# Minibinder variants against a Flavobacteriales YceI family protein

Target, a YceI family protein from Flavobacteriales: MKRLALLLSFVMLAVTSGMAQTKYITRTAEIYFKSNGEIDDGVEATNAQVATILNGANGEVAFQVLIKAFRFKKALMEEHFNENYMESDQFPKATFTGQVEDFEEIELSAAGSYEVVVNGKMTIHGVTNEVSQKGSLEVLEDGSIRMKTHMLIPCADYGIEIPSVVADKIAKEIDVDIDALLKPVS

Starting minibinder: MTEEEFEKFFKSVEGLEYIKENNPEGFKEFVDFFSEDPKSEEDLLEVLDEYDPEFLYRAYKLFFKDDLQ

Backbone model:
């Protein structure tokens, strides 16, 4: 009687814990960007230290990007990116907070691939804009979630000025690829 | 709780101690995400200052089941 009651209590705790809200997180999401200009092959960078969280119960998602964690092939370009374009001492972070649209239609318990729309607010260079972005959400066999998107970001939308001296060398729209592999927690 | 109320209460030694005492397992998961081995709560607060308040608020909601009234 007592041993059976303890086993039932333990099973009930395990079941309720297993039904707890699933958290998906990483600190190593990746952002790659490249200038969309044809004459500028030196403007591309990768940031692999992007923090990302996804709420598995409701589809709330957030990203934080440390601008100084972007790495360029050319140190001079990296310096210009931080000092002249992004002003990263004054605006050290880019952020996104949003919601995966129709998240209830995604079955997190089985591997599968979904086209999604994420609606939210993106802040870059101290300027906040509402965005609606298409991407993919893949539930992997091991229970991880991979979120990916490709976007074009107009520099002018975030108050990023391209000096006229270099305006024909650097595209006014930047190609950005985001790849976040999120691991489940508890 | 609002983002402003969150920042005032939970980005403090007192707020961190409250969370730790009332949800030690959630607190450990939260700390592990932001810092693997902080030497003190003051060290943890320094790490948290590197994060945007809205991101921290979303992380708080995620790790602590939206315990706000």

All structures here were computed models of the complex, and all binding outcomes were predicted from them rather than measured.

## Helix 5 and its flanking loops

The binder mutations D52N and F63D together scored far below the starting design. Binder D52, in the loop before helix 5, had made a backbone hydrogen bond to target Q64 and touched target T95, while binder F63 had rested against target K23 and I25. The variant could not be placed reliably on the target. A carboxylate beside nonpolar I25 may have been costly, but neither mutation was tested alone.

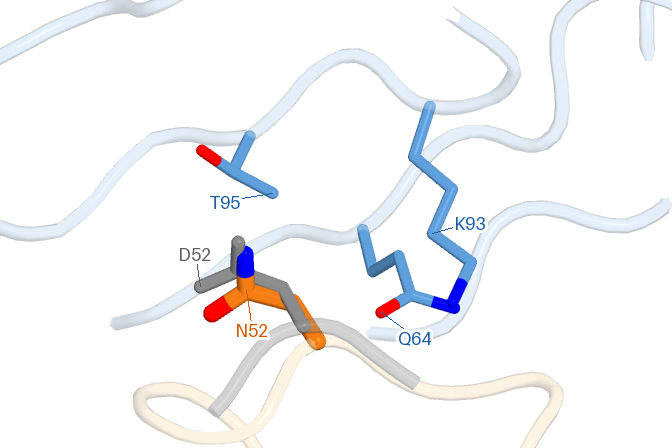
Binder D52N near target Q64, K93 and T95, with the old side chain in gray, the new one in orange and target residues in blue. In every panel, a dashed line is a polar contact in that particular model; only those that persist from model to model count as bonds in the text.

With F34L, D52V and L62F, predicted binding was also far weaker than at the start. Binder F34 had only grazed target R27, whereas binder L62, on helix 5, had sat against target K23, I53 and N55. Again no dependable bound arrangement emerged, leaving no new contacts to explain the loss.

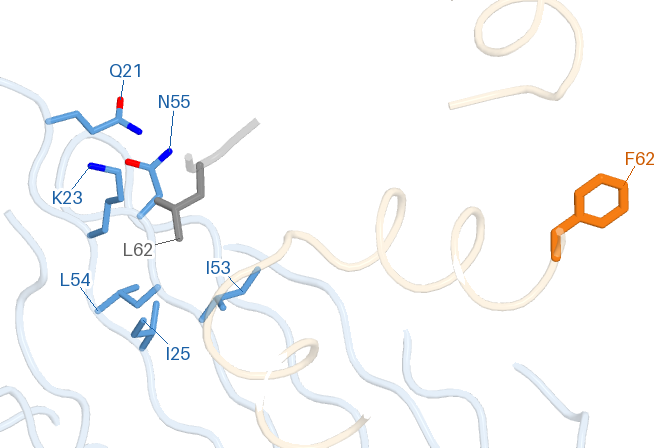
Binder L62F, overlaid on the earlier design's pose, near target K23, I25, I53 and N55.

The variant carrying I19L and Y51F was predicted to bind better and became the best design so far. Binder position 19, on helix 2, had no lasting target contact with either residue. Loop residue 51 still leaned on target Q64 without its hydroxyl, and binder E36 lost its salt bridge to target R27. These contacts did not account for the gain.

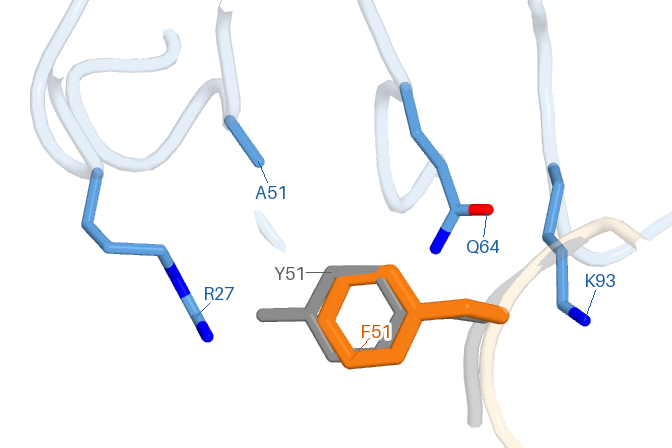
Binder Y51F beside target R27, A51, Q64 and K93.

Adding E36G, R58V and K65P strengthened predicted binding again, and all three were carried forward. Binder loop positions 36 and 65 made no steady contact before or after. On helix 5, R58 had touched target A62, while valine also met target I53, E60 and T97. Binder D52 gained a salt bridge to target K93 and a hydrogen bond to target T95, although binder E54 eased away from target T97. A compact nonpolar residue may have suited these strands better than a long charged one, but R58V was not isolated.

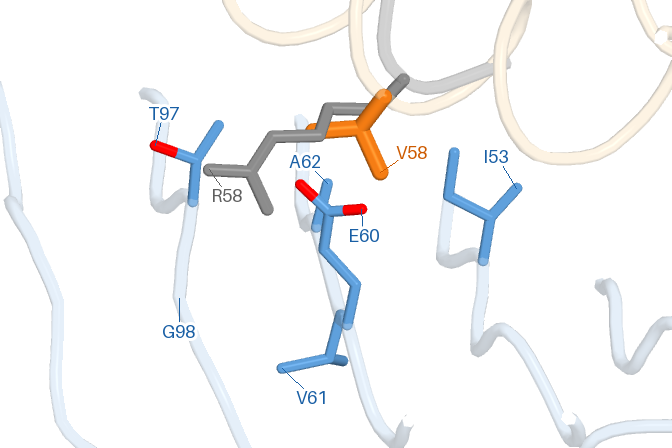
Binder R58V among target I53, E60, A62 and T97.

## Helices 3 and 5 across the target's strands

E29D scored about level with the best design so far and was not kept. On binder helix 3, the shorter acid preserved both the salt bridge to target K23 and the contact with target V185, suggesting some latitude in side-chain length.

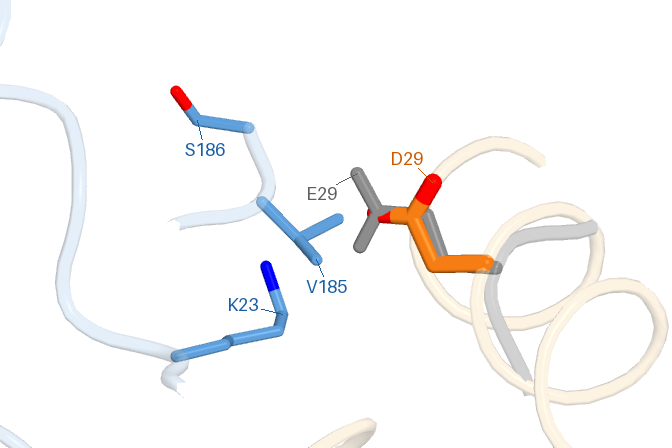
Binder E29D near target K23, V185 and S186.

The pair F33H and F55M was predicted to bind far worse. Binder F33, on helix 3, had lain against target I25, R27 and I53, with a backbone hydrogen bond to R27; histidine touched target V185 instead. Binder F55, on helix 5, had covered target A51, I53, A62, F63 and Q64, and methionine lost the last two. Binder F34 picked up target I53, but binder V58 lost it. Replacing both phenyl rings probably disrupted the nonpolar fit, though their shares could not be separated here.

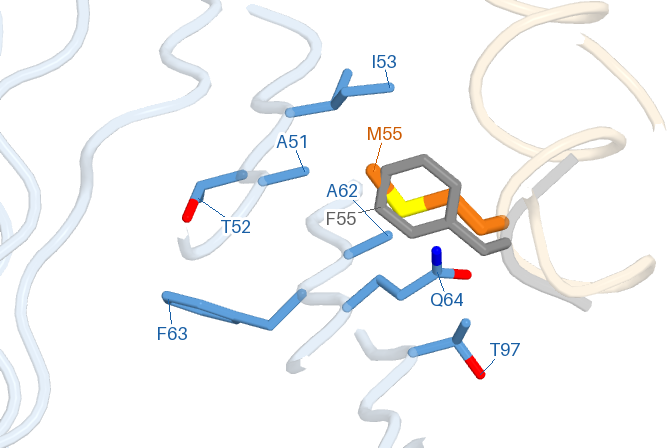
Binder F55M against target A51, I53, A62, F63 and Q64.

Predicted binding was essentially unchanged by E54H, which was set aside. Either residue at this helix 5 position only brushed target T97. Binder D52 lost its salt bridge to target K93 and its hydrogen bond to target T95, suggesting that these links were dispensable.

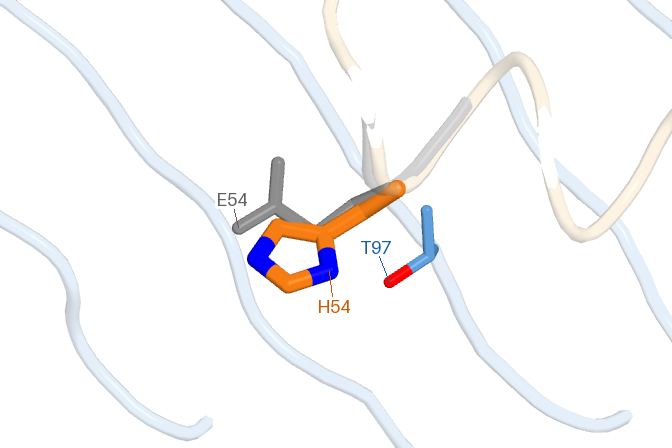
Binder E54H next to target T97.

F51E with L62E scored far below the best design so far. Binder E51 hydrogen-bonded to target Q64, where the ring had rested. Binder E62 hydrogen-bonded to target N55, but lost target K23 and sat near the like charge of target E60. Backbone hydrogen bonds from binder F34 to target R27 and from binder E50 to target Q64 also disappeared. Repulsion and the cost of stripping water from two acids plausibly outweighed the new bonds.

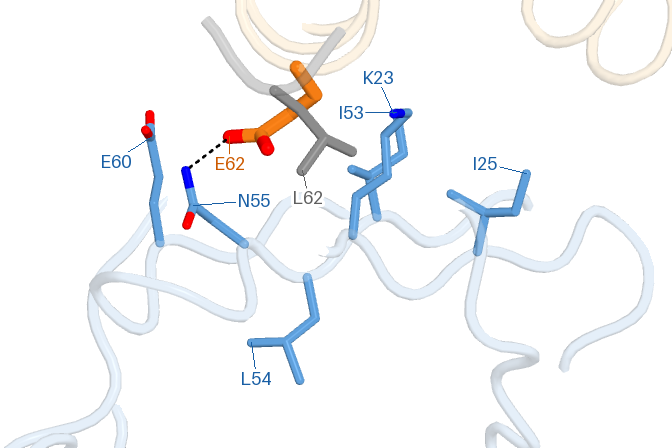
Binder L62E near target K23, I53, N55 and E60.

Combining F55L and L62S also made predicted binding much weaker. Binder L55 no longer reached target A51, and binder S62 gave up target I53 while forming a hydrogen bond to target N55. Binder E54 gained a hydrogen bond to target T97, but binder F34 and D52 lost polar links. The new bonds apparently could not make up for reduced nonpolar coverage.

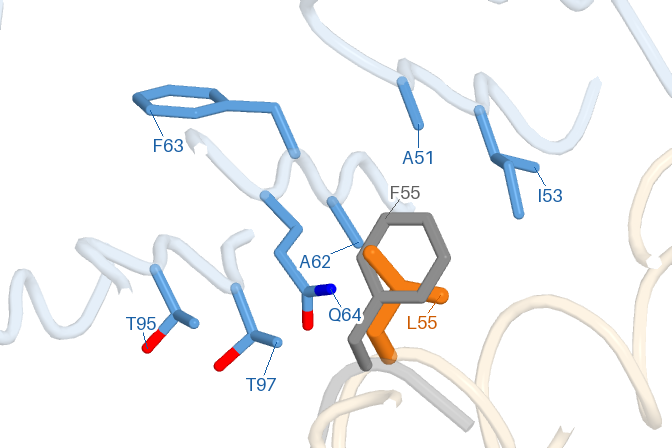
Binder F55L with target A51, I53, A62, F63 and Q64.

## Helix 1, outside the contact surface

E3I scored above the best design so far and was carried forward. Neither glutamate nor isoleucine at this binder position made a persistent contact with the target, so the interface offered no explanation for the improvement.

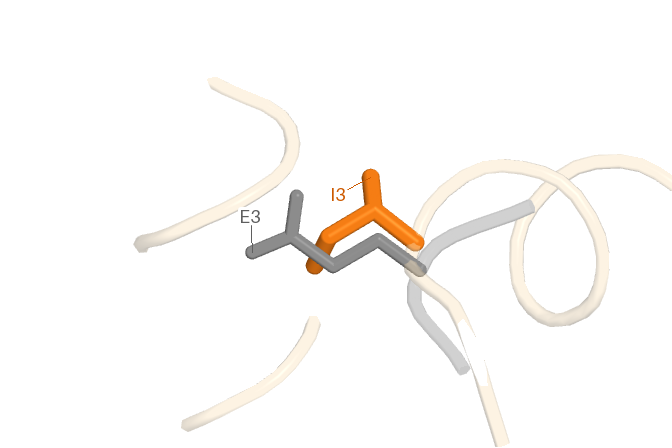
Binder E3I, with no target residue close enough to be drawn.

## The surface around target I53 and its surroundings

A variant with E29K, F33Y and A59Q was predicted to bind far worse than the design that now included I3. Reversing the charge at binder position 29 exchanged the salt bridge to target K23 for a hydrogen bond to the backbone of target S186. Binder Y33 kept target I25 and R27 but lost T26, I53 and the backbone hydrogen bond to R27. On helix 5, binder Q59 pressed against target I53, which alanine had scarcely reached. The charge reversal or the added polarity near I53 could each have contributed.

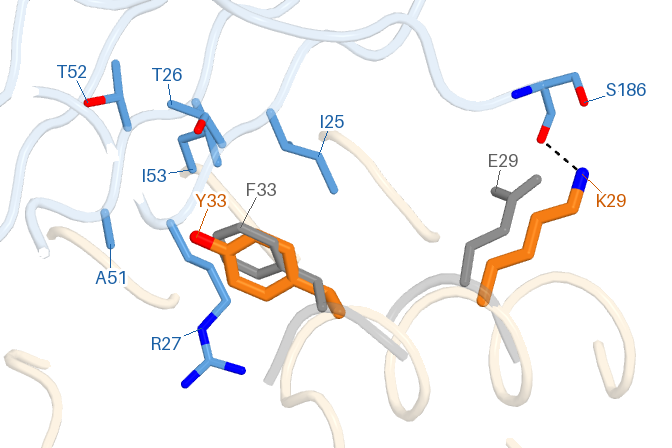
Binder F33Y and E29K with target I25, T26, R27, I53 and S186.

L62H alone scored far below the best design so far. Histidine still met target K23, I53 and N55, although binder V58 lost touch with I53. Since its neighbors were the same, the likely problem was that a flat, polar ring fitted this partly nonpolar site less well than leucine.

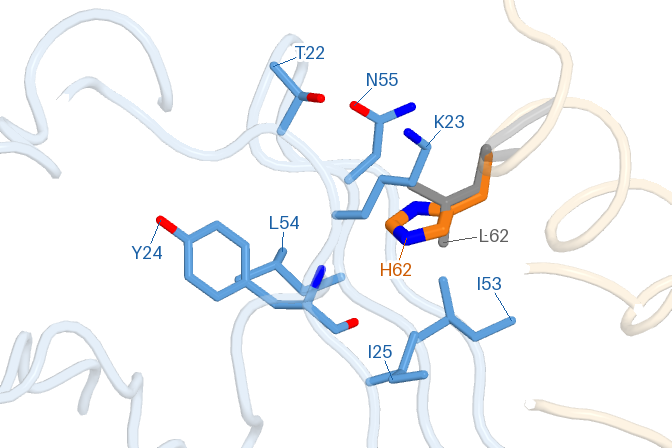
Binder L62H among target K23, I25, I53 and N55.

Predicted binding was weaker with F33W. Tryptophan retained target I25, T26 and R27, including the backbone hydrogen bond, but lost target I53. Binder D52 also lost its links to target K93 and its hydrogen bond to target T95. The larger ring may have been unable to settle as phenylalanine did.

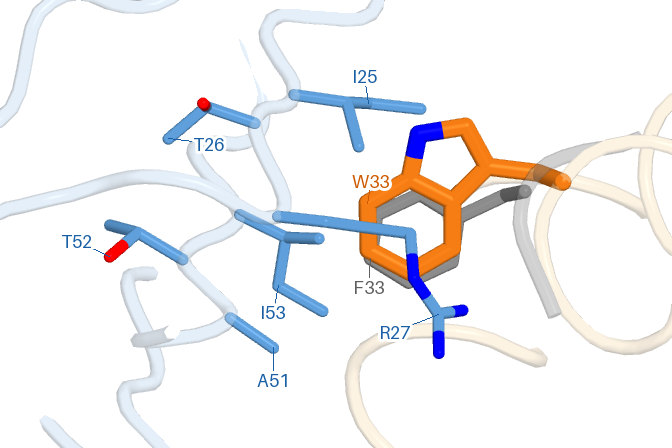
Binder F33W beside target I25, T26, R27 and I53.

On its own, F55M was predicted to bind far worse. Methionine reached target A51, A62, F63 and Q64 but not I53. Binder F34 lost its backbone hydrogen bond to target R27, and binder D52 parted from target K93. Both variants containing M55 left some of the patch uncovered, suggesting that a flexible chain could not replace the broad, rigid ring.

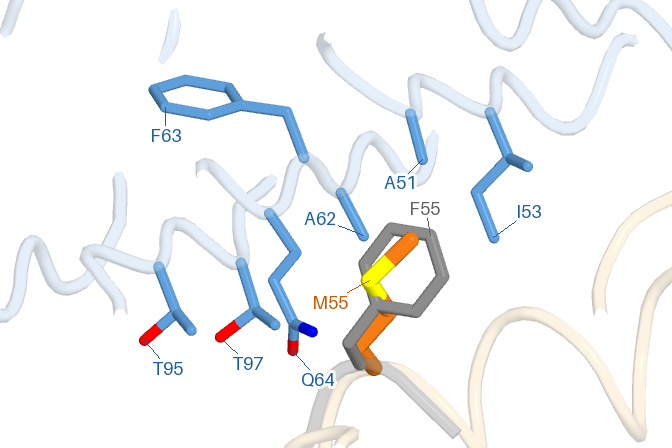
Binder F55M near target A51, I53, A62, F63 and Q64.

V47I and D67L together left predicted binding about the same and were not adopted. Binder position 47, on helix 4, and position 67, in the terminal loop, had no steady contact with the target in either form. Binder D52 lay less snugly against target K93, with no evident cost.

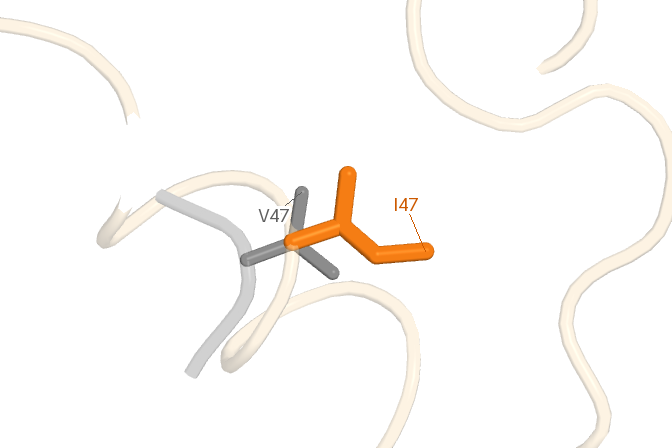
Binder V47I, with no target residue near enough to show.

The single mutation F55L scored far below the best design so far. Leucine only skimmed target F63 and T97, where phenylalanine had spanned the patch around target A51, I53 and A62. Binder F34 again lost its bond to target R27, and binder D52 its hold on target K93. Hydrophobicity alone seemed insufficient without the ring's size and shape.

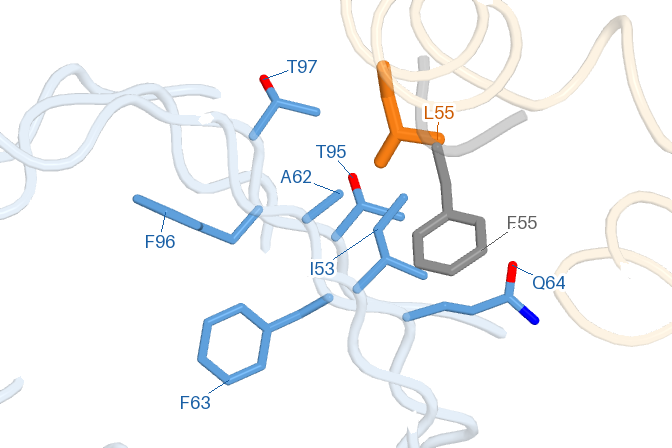
Binder F55L near target I53, A62, F63, Q64 and T97.

E29Q with L62V scored on a par with the best design so far, which stayed in place. Binder Q29 replaced the salt bridge to target K23 with a hydrogen bond, kept target V185 and bonded to the backbone of target S186. Binder V62 retained target K23, I53 and N55, while binder D52 lost target K93 and binder V58 lost target I53. A neutral polar residue and a smaller aliphatic one appeared to be tolerated, at least together.

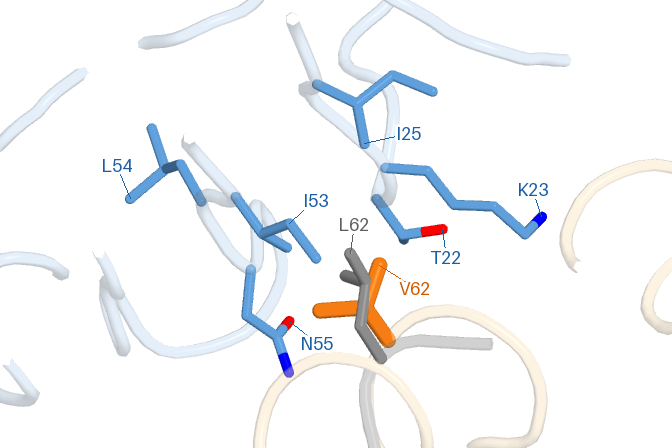
Binder L62V among target K23, I25, I53 and N55.

## The interface as a whole

The best design overall carried E3I, I19L, E36G, Y51F, R58V and K65P. It was predicted to bind far better than the starting design, and its interface was modeled with confidence.

Final minibinder: MTIEEFEKFFKSVEGLEYLKENNPEGFKEFVDFFSGDPKSEEDLLEVLDEFDPEFLYVAYKLFFPDDLQ

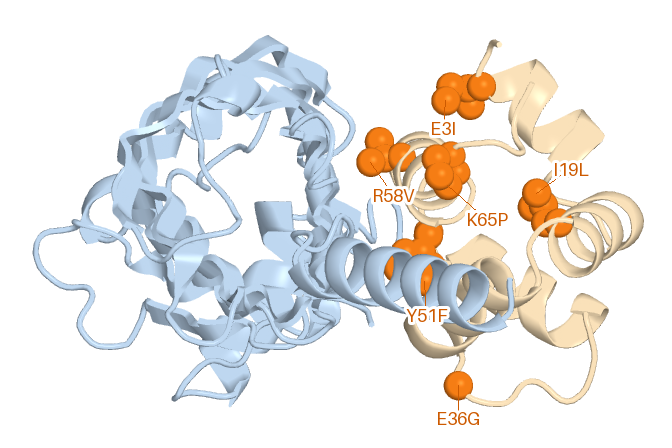
The final complex, with the target in pale blue, the binder in pale orange and side chains that differ from the start as orange spheres.

The predictions favored nonpolar side chains gathered around target I53. Phenylalanine was preferred at binder position 55, across target A51, I53, A62, F63 and Q64, and at binder position 33, against target I25, T26, R27 and I53. Binder position 62 suited an aliphatic residue, either leucine or, alongside E29Q, valine. Binder F51, V58 and F63 extended this surface, though none was tested alone.

Around it, the models favored an acid or possibly glutamine at binder position 29, facing target K23. They also retained binder K61 opposite target E60, and backbone hydrogen bonds from binder E50 and D52 to target Q64.

The clearest binder substitutions to avoid were methionine or leucine at 55, histidine at 62 and, less severely, tryptophan at 33. Combined mutations also argued against polar rings at 33, lysine at 29 and acids at 51, 62 or 63. Overall, the predictions favored keeping the nonpolar patch covered over trading that coverage for extra hydrogen bonds.